Client: The target is bacterial aspartate 1-decarboxylase: MLRQFLMAKIHGGTVTRCDLNYEGSCGLGEELLQASGIRPLEKVLVLNVSTGNRLETYAIRSATRGEIALNGAAARYASPGDKVIIIAFAILSDSEIATHRARILILNDRNQIKSAKLQRVSAR

The starting antibody Fv, numbered sequentially along each chain, is: VH: EVQLQESGPSLVKPSQTLSLTCSVTGVSVNFNLWNWIRKFPGNKFEYMGYILPKGKTSYNPSLKSRISFTRDTSKNQFYLKLNSVTTEDTATYYCAINNLDIWGAGTTVTVSS VL: DVVMTQSPVSLPVSLGDQASISCRSSQSLEDPLGDYQLHWFLQKPGQSPKLLIYKLSDRLSGVPDRFSGSGSGTDFTFKISRVEAEDLGVYFCFQDYTDHDTFGGGTKLEIK

Folding the sequences together gives this model.
């Protein structure tokens, strides 16, 4: 049986850039990609805490450290300065659930990681 | 490519307000996080603070009573004001993007009578 | 604020020598994932500062492999394995782990 679980949650991100004319959808700096385990082209859900909007898109690598960008059509769903939650999900087999650890990151206003934890799937 | 350039007076009298401009090319100042940093004689850097895309600011506590940042998106510039300067504010002032990824070349300001 | 203490203040070298610069922080710079938020930059005379190494040991693109960073806890080291003339200038450590960046006092690398 395959089940979908939280893989990564980036909480408190500040949108730094919205560019209607740039390709890609959710640009993340290298540190956020590495810490979250999210890879370029991976599907992400972006929840805009400031507006209540949500969108599904894919991650790309941003060359600029500390950047969270919403580009192309995704730029319609946010403004620079908005607070977002970025979520990725994993599809796990039953044998993978027990060793799975979700990565939960909390950012400051500069998109630096200020809190991180690895959360197990609860028994039962 | 992002480029930053500081400009302003090279000489300011004590008790006056220092006003500096950072001109940005390659990206809108409405994007990203923008910083001011200064270097005193003797190579001592001091982080002064930042401004966020919606205009929210964060200042070094040691400067908080005297400092303000603003921006002008139509000119693609952001600004430093430092009130009530003394000779101890003599420094080279830099602007920088995000987590200090790219800096301007700096502008030297002398505070003297 | 996190105090960054850098030594030596001046480091005279001959070309081809190894150079070693120390930086100490008043508190740990290790984030919850085990990465150190300690960085190194160089300011050459008349130029803007340029980041060389970020997160302790990661060289930026275009930075020669003769530059390296290491450390743990509150003690950090920047090394140049073989100094070249283009390496002269003032080296700084800085931290951005807190909301308020702080900097080492600088080390001037100069010819004997």
């Amino acid at each position: 049986m395959l089940r979908q679980f939280l893989m990564a949650k980036i909480h408190g991100g500040t949108v730094t850039r919205c560019d209607l004319n740039y390709e890609g959808s959710c640009g993340l700096g290298e540190e956020l990609l590495q810490a979250s385990g999210i890879r370029p082209l991976e599907k992400v859900l972006v929840l805009n805490v400031s507006t209540g909007n949500r969108l599904e898109t894919y991650a790309i690598r941003s060359a600029t450290r500390g950047e969270i960008a919403l580009n192309g059509a995704a730029a319609r769903y946010a403004s620079p300065g908005d607070k977002v939650i970025i979520i990725a999900f994993a599809i796990l087999s039953d044998s993978e659930i027990a060793t799975h650890r979700a990565r939960i990151l909390i950012l400051n206003d500069r998109n630096q990681i200020k809190s991180a934890k690895l959360q197990r799937v609860s028994a039962r | 490519e992002v480029q930053l350039q500081e400009s302003g007076p090279s000489l300011v009298k004590p008790s006056q307000t220092l006003s500096l401009t950072c001109s940005v090319t390659g990206v809108s100042v409405n994007f990203n996080l923008w910083n001011w940093i200064r270097k005193f004689p003797g190579n001592k850097f001091e982080y002064m603070g930042y401004i966020l895309p919606k205009g929210k600011t964060s200042y070094n506590p040691s400067l908080k009573s005297r400092i303000s940042f603003t921006r002008d998106t139509s000119k693609n510039q952001f600004y430093l004001k430092l009130n009530s300067v003394t000779t101890e504010d003599t420094a080279t002032y830099y602007c920088a993007i995000n987590n200090l990824d790219i800096w301007g070349a700096g502008t030297t300001v002398t505070v003297s009578s | 604020d996190v105090v960054m203490t850098q030594s030596p203040v001046s480091l005279p070298v001959s070309l081809g020598d190894q150079a070693s610069i120390s930086c100490r922080s008043s508190q740990s710079l290790e984030d919850p994932l085990g990465d150190y938020q300690l960085h190194w930059f160089l300011q050459k005379p008349g130029q803007s500062p340029k980041l060389l190494i970020y997160k302790l040991s990661d060289r930026l693109s275009g930075v020669p492999d003769r530059f390296s960073g290491s450390g743990s806890g509150t003690d950090f080291t920047f090394k140049i394995s073989r100094v070249e003339a283009e390496d002269l200038g003032v080296y700084f450590c800085f931290q951005d782990y807190t909301d308020h960046d702080t900097f080492g006092g600088g080390t001037k690398l100069e010819i004997k």

Consultant: All structures and binding effects here are computed from models, not measured.

Client: The first candidate is heavy N32Y/N98H. Asn32 hydrogen-bonds backbone to backbone with target Thr16, and Asn98 rests on target Thr64. Tighter or looser binding?

Consultant: Much tighter, by prediction, so this becomes the incumbent. Tyr32 keeps the backbone bond, packs against target Thr16, Thr64 and Glu67, and hydrogen-bonds to Arg17 and Glu67. His98 only grazes the target. A ring with a polar tip probably suits this patch, though the mutations share the credit.

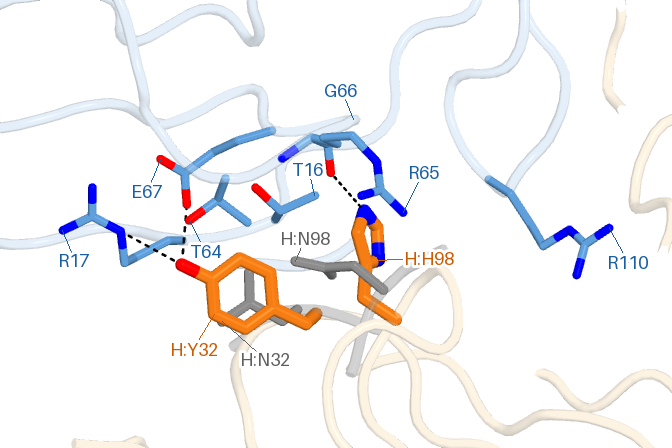
Heavy N32Y/N98H near target Thr16, Arg17, Thr64 and Glu67, with old side chains gray, new ones orange and target residues blue. Here and below, any dashes link polar atoms that lie close in one sampled model; only those that persist from model to model count as bonds in the text.

Client: Heavy Phe31 lies against target Arg17 and Pro80, while heavy His98 skims Arg65 and Gly66. Is heavy F31S/H98L a poorer binder?

Consultant: No, it is predicted to be equivalent, and the incumbent stays. Both new residues make little contact and heavy Tyr32 loses target Glu67, but new packing by heavy Asn99 and Leu100 may compensate.

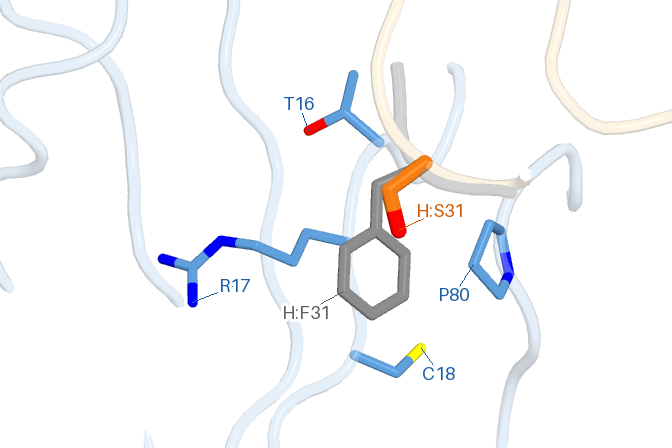
Heavy F31S beside target Arg17 and Pro80.

Client: How should heavy Y32W with light Y97Q rank? Tyr32 bonds to target Arg17 and Glu67, and Tyr97's backbone to target Lys114.

Consultant: Far below the incumbent in predicted binding. Trp32 still packs but makes neither side-chain hydrogen bond, and Gln97 has no stable contact. Ring bulk alone seems insufficient, though either mutation could be responsible.

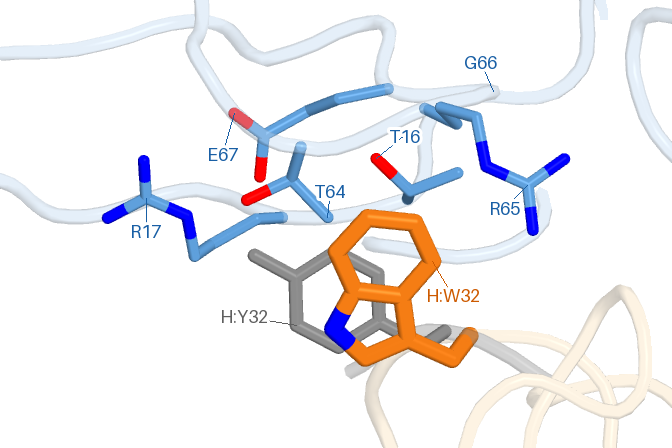
Heavy Y32W among target Thr16, Arg17, Thr64 and Glu67.

Client: Light Asp31 brushes target Ile113. Light Tyr54, in the framework, bonds to target Glu31 and packs on Arg65. Does light D31N/Y54H diminish binding?

Consultant: No, modelled binding is about the same, so the incumbent remains. Asn31 stays marginal. His54 gives up target Glu31 but bonds to Arg65, perhaps an even trade.

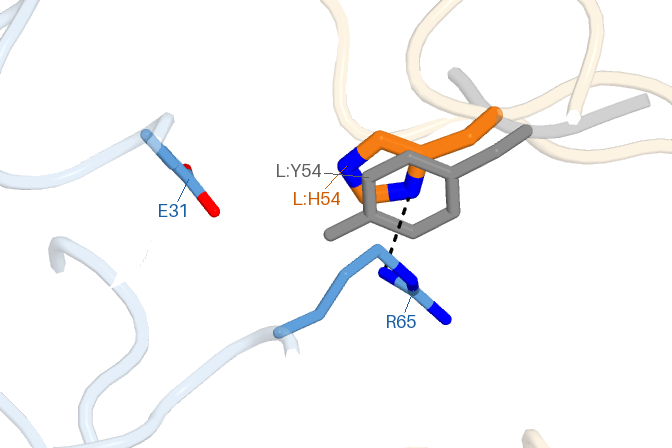
Light Y54H with target Glu31 and Arg65.

Client: Heavy Asn99 grazes target Arg65, and heavy Asp101 forms a salt bridge with it. After heavy N99Q/D101E, is binding more or less avid?

Consultant: More avid, the model suggests, making this the incumbent. The longer Gln99 packs against target Arg65, while Glu101 holds no steady contact. The packing may outweigh the salt bridge, since exposed charge pairs often contribute little.

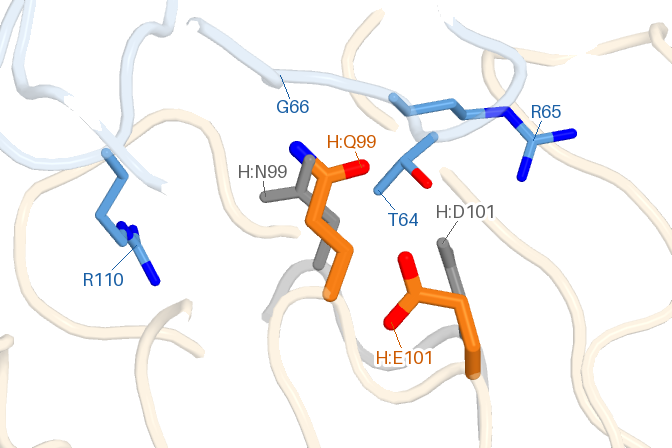
Heavy N99Q/D101E around target Thr64 and Arg65.

Client: Heavy Leu33 packs against target Arg110, and heavy Pro53 against target Pro80 and Gly81. Tighter or looser after heavy L33M/P53D?

Consultant: Far looser, by prediction. The complex cannot be modelled confidently, so contacts offer no explanation. Possibly aspartate unsettles a loop that proline stiffened, or pays to bury its charge.

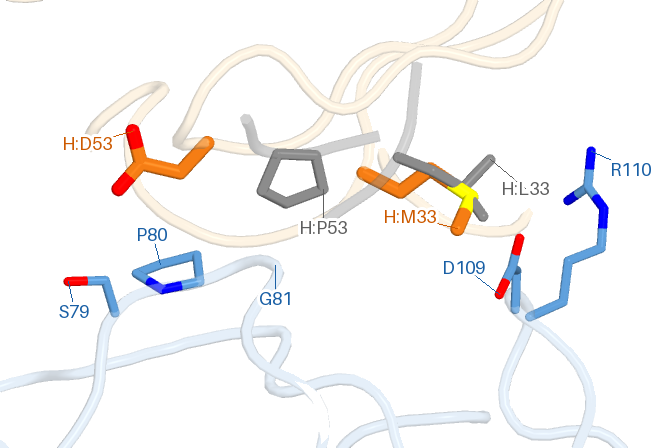
Heavy L33M/P53D with target Pro80, Gly81 and Arg110.

Client: Heavy Lys54 makes a salt bridge with target Asp82, as light Lys55 does with target Glu31. Is heavy K54Y with light K55R a poorer binder?

Consultant: Yes, much poorer in the model. Tyr54 keeps a hydrogen bond to target Ser79 but cannot pair charges with Asp82, and Arg55 merely packs on target Glu31. Losing both bridges is the likely cost.

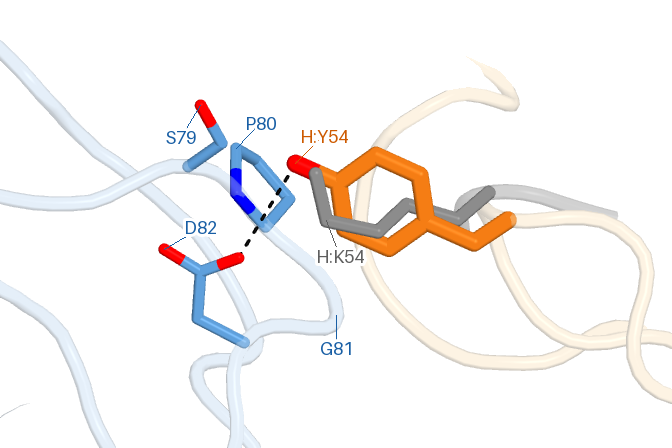
Heavy K54Y near target Ser79, Pro80 and Asp82.

Client: Where does heavy L33F with light D35W rank? Leu33 leans on target Arg110, and Asp35, in the first light loop, has no lasting contact.

Consultant: Above the incumbent in predicted binding, and it takes over. Phe33 keeps target Arg110, while Trp35 covers Glu31, Gln34 and Ala35 on a target helix. That added surface plausibly helps, even though light Lys55 loses its salt bridge.

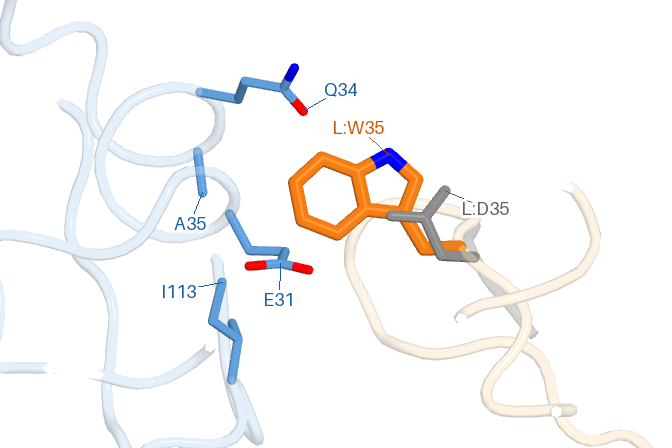
Light D35W against target Glu31, Gln34 and Ala35.

Client: Light Pro32 sits along target Lys114, Ser115 and Ala116, and light Tyr54 against target Arg65. Is binding diminished by light P32L/Y54Q?

Consultant: Yes, it is predicted to fall. Gln54 adds a hydrogen bond to target Arg65, but Leu32 retains only Ser115. Proline's compact ring may fit that strand better.

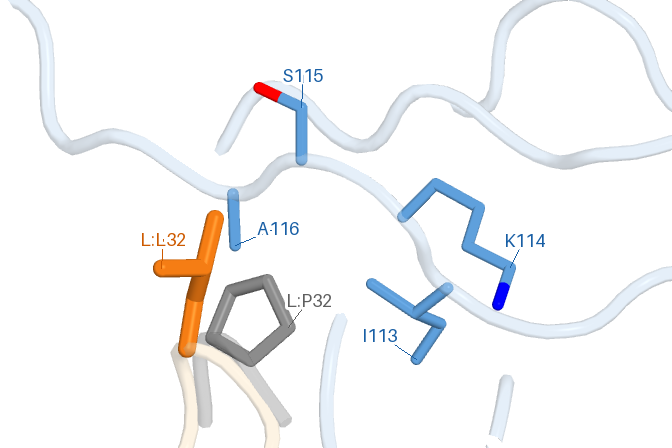
Light P32L along target Lys114, Ser115 and Ala116.

Client: Heavy Phe31 covers target Arg17, Cys18 and Pro80, and heavy Tyr32 spans target Arg17 to Glu67. More or less avid after heavy F31Q/Y32H?

Consultant: Less avid, going by the model. Gln31 bonds to the backbone of target Cys18 but leaves Pro80. His32 no longer contacts target Thr64 or Glu67, probably being too short.

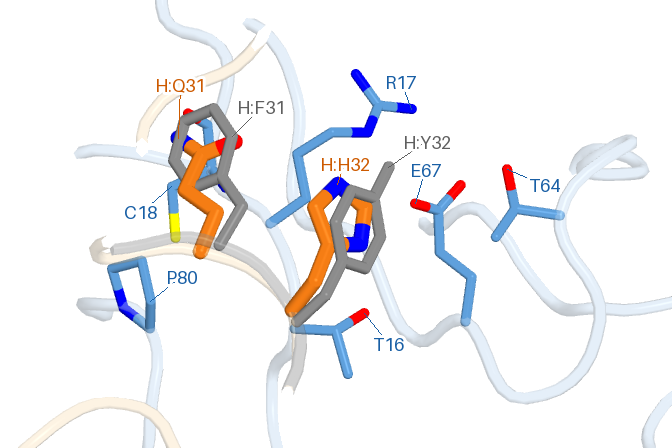
Heavy F31Q/Y32H near target Arg17, Cys18, Glu67 and Pro80.

Client: Heavy Y32N with light W35D restores two starting residues, replacing the rings on target Glu67 and the target helix. Tighter or looser?

Consultant: Predicted binding is far looser. Asn32 keeps only its backbone bond, and Asp35 makes no steady contact. With the other accepted mutations still present, this suggests that one or both rings matter greatly.

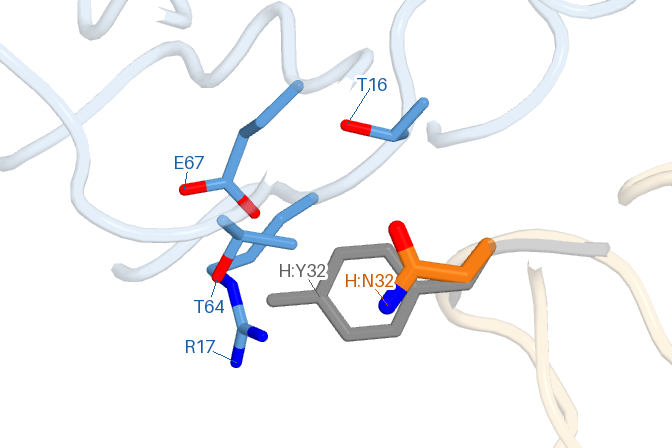
Heavy Y32N with target Thr16, Arg17, Thr64 and Glu67.

Client: Is heavy Y32R with light D58Y a poorer binder? Tyr32 bonds to target Arg17 and Glu67, while Asp58 just brushes target Arg65.

Consultant: Yes, it is expected to be poorer. Arg32 forms a salt bridge with target Glu67 but brings positive charge close to Arg17, and repulsion may outweigh the gain. Tyr58 finds no stable partner.

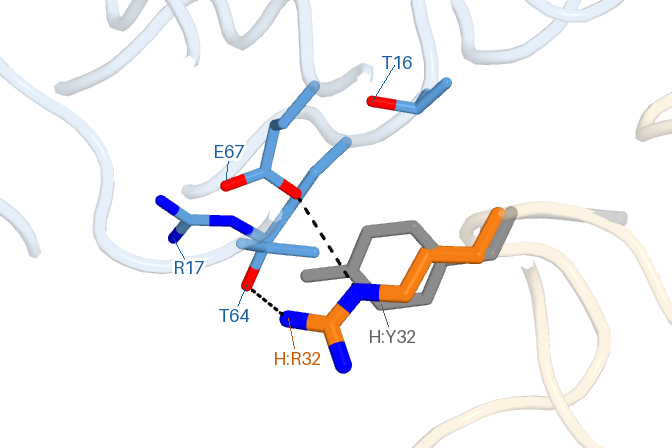
Heavy Y32R near target Arg17, Thr64 and Glu67.

Client: Heavy Tyr50 packs on target Arg110, and heavy Pro53 on target Pro80 and Gly81. How does heavy Y50F/P53S rank?

Consultant: Below the incumbent, by prediction. Phe50 still meets target Arg110, but Ser53 loses Gly81. Proline's shape may matter, although the missing hydroxyl at heavy 50 could also contribute.

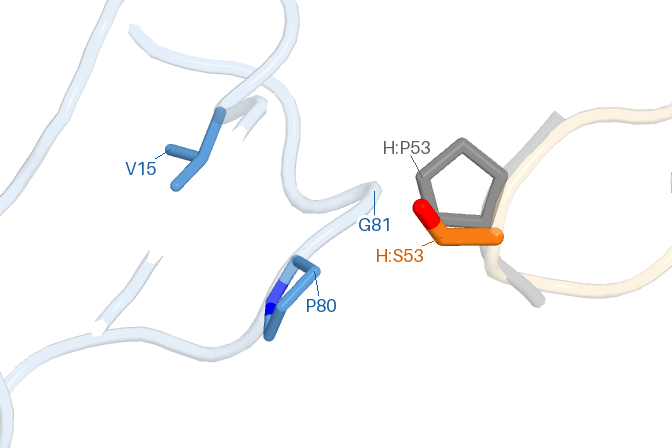
Heavy P53S beside target Pro80 and Gly81.

Client: Does heavy F31P with light Y54P diminish binding? Phe31 covers target Arg17, Cys18 and Pro80, and Tyr54 rests on target Arg65.

Consultant: Yes, sharply, in the model. Pro54 keeps target Arg65, but Pro31 holds only Pro80, and heavy Tyr32 loses target Glu67. The serine candidate lost similar contacts without penalty, so backbone strain from either proline is a likelier cause.

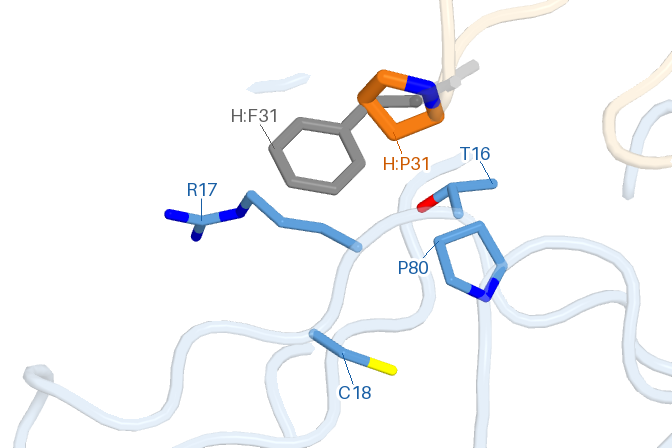
Heavy F31P near target Arg17, Cys18 and Pro80.

Client: Heavy Glu101 grazes target Thr64, and light Asp96 hydrogen-bonds to target Gln112. More or less avid after heavy E101K with light D96T?

Consultant: Less avid, the prediction says. Thr96 preserves the bonds and Lys101 has no steady contact, so contacts explain little. A more positive binder may be less welcome near target Arg65 and Arg110.

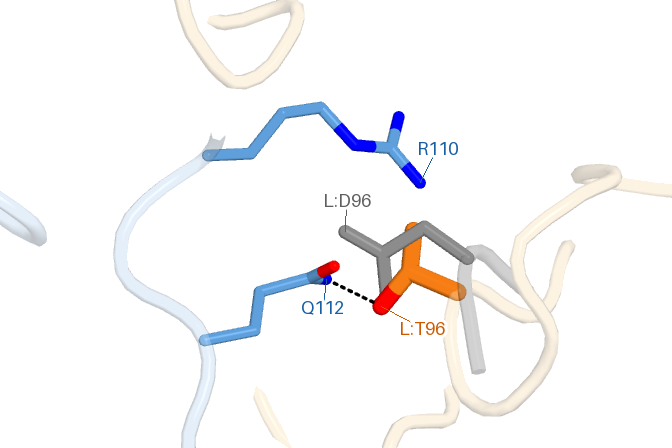
Light D96T with target Arg110 and Gln112.

Client: Tighter or looser after heavy Y32D with light Y97F? Tyr32 reaches target Arg17, Thr64 and Glu67, and Tyr97's backbone bonds to target Lys114.

Consultant: Much looser, as modelled. Phe97 retains its bond, while Asp32 keeps only the backbone link to target Thr16. The lost tyrosine contacts are the likelier cause.

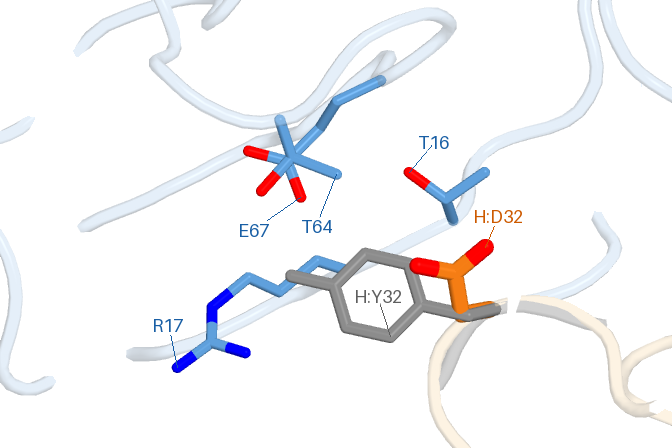
Heavy Y32D among target Thr16, Arg17, Thr64 and Glu67.

Client: Heavy Phe33 lies on target Arg110, and heavy Glu101 skims target Thr64. Is heavy F33I/E101S a poorer binder?

Consultant: Yes, it is predicted to be poorer. Ile33 still packs on target Arg110, and Ser101 has no stable contact. An aromatic face may suit arginine better, or the lost negative charge may matter.

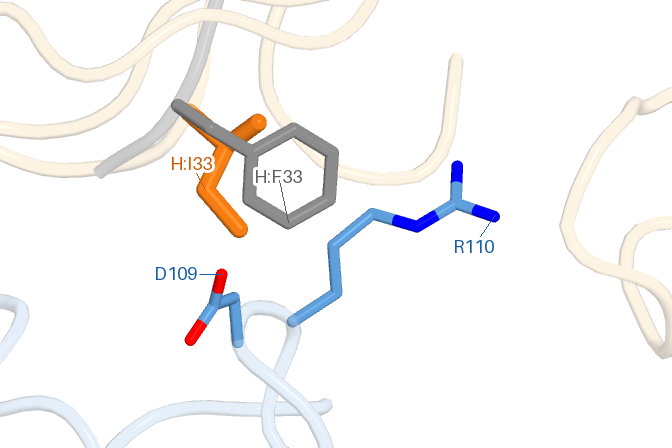
Heavy F33I near target Asp109 and Arg110.

Client: Which design is best overall?

Consultant: The incumbent, carrying heavy N32Y/L33F/N98H/N99Q/D101E and light D35W. It has a confidently modelled interface and far better predicted binding than the start: VH: EVQLQESGPSLVKPSQTLSLTCSVTGVSVNFYFWNWIRKFPGNKFEYMGYILPKGKTSYNPSLKSRISFTRDTSKNQFYLKLNSVTTEDTATYYCAIHQLEIWGAGTTVTVSS VL: DVVMTQSPVSLPVSLGDQASISCRSSQSLEDPLGWYQLHWFLQKPGQSPKLLIYKLSDRLSGVPDRFSGSGSGTDFTFKISRVEAEDLGVYFCFQDYTDHDTFGGGTKLEIK

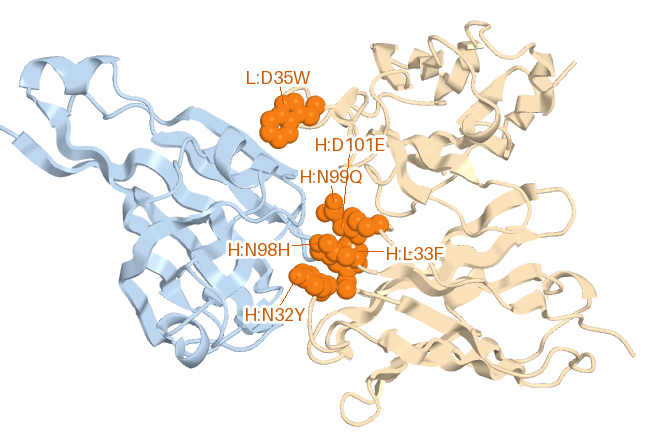
The final complex, with the target pale blue, the binder pale orange and side chains that differ from the start as orange spheres.

Client: What does this target want from a binder?

Consultant: The predictions most consistently favor tyrosine at heavy 32, long enough to pack on target Thr64 and able to bond to both Arg17 and Glu67 without carrying a charge. They also favor tryptophan at light 35 against the target helix, phenylalanine at heavy 33 on target Arg110, and glutamine at heavy 99 on target Arg65. Mutations came in pairs, so individual roles remain inferences.

The models support keeping the prolines at heavy 53 and light 32, the lysine at heavy 54 opposite target Asp82, and probably an acid at heavy 101. They disfavor short or charged residues at heavy 32, new prolines at heavy 31 and light 54 together, and added positive charge near the target's arginines.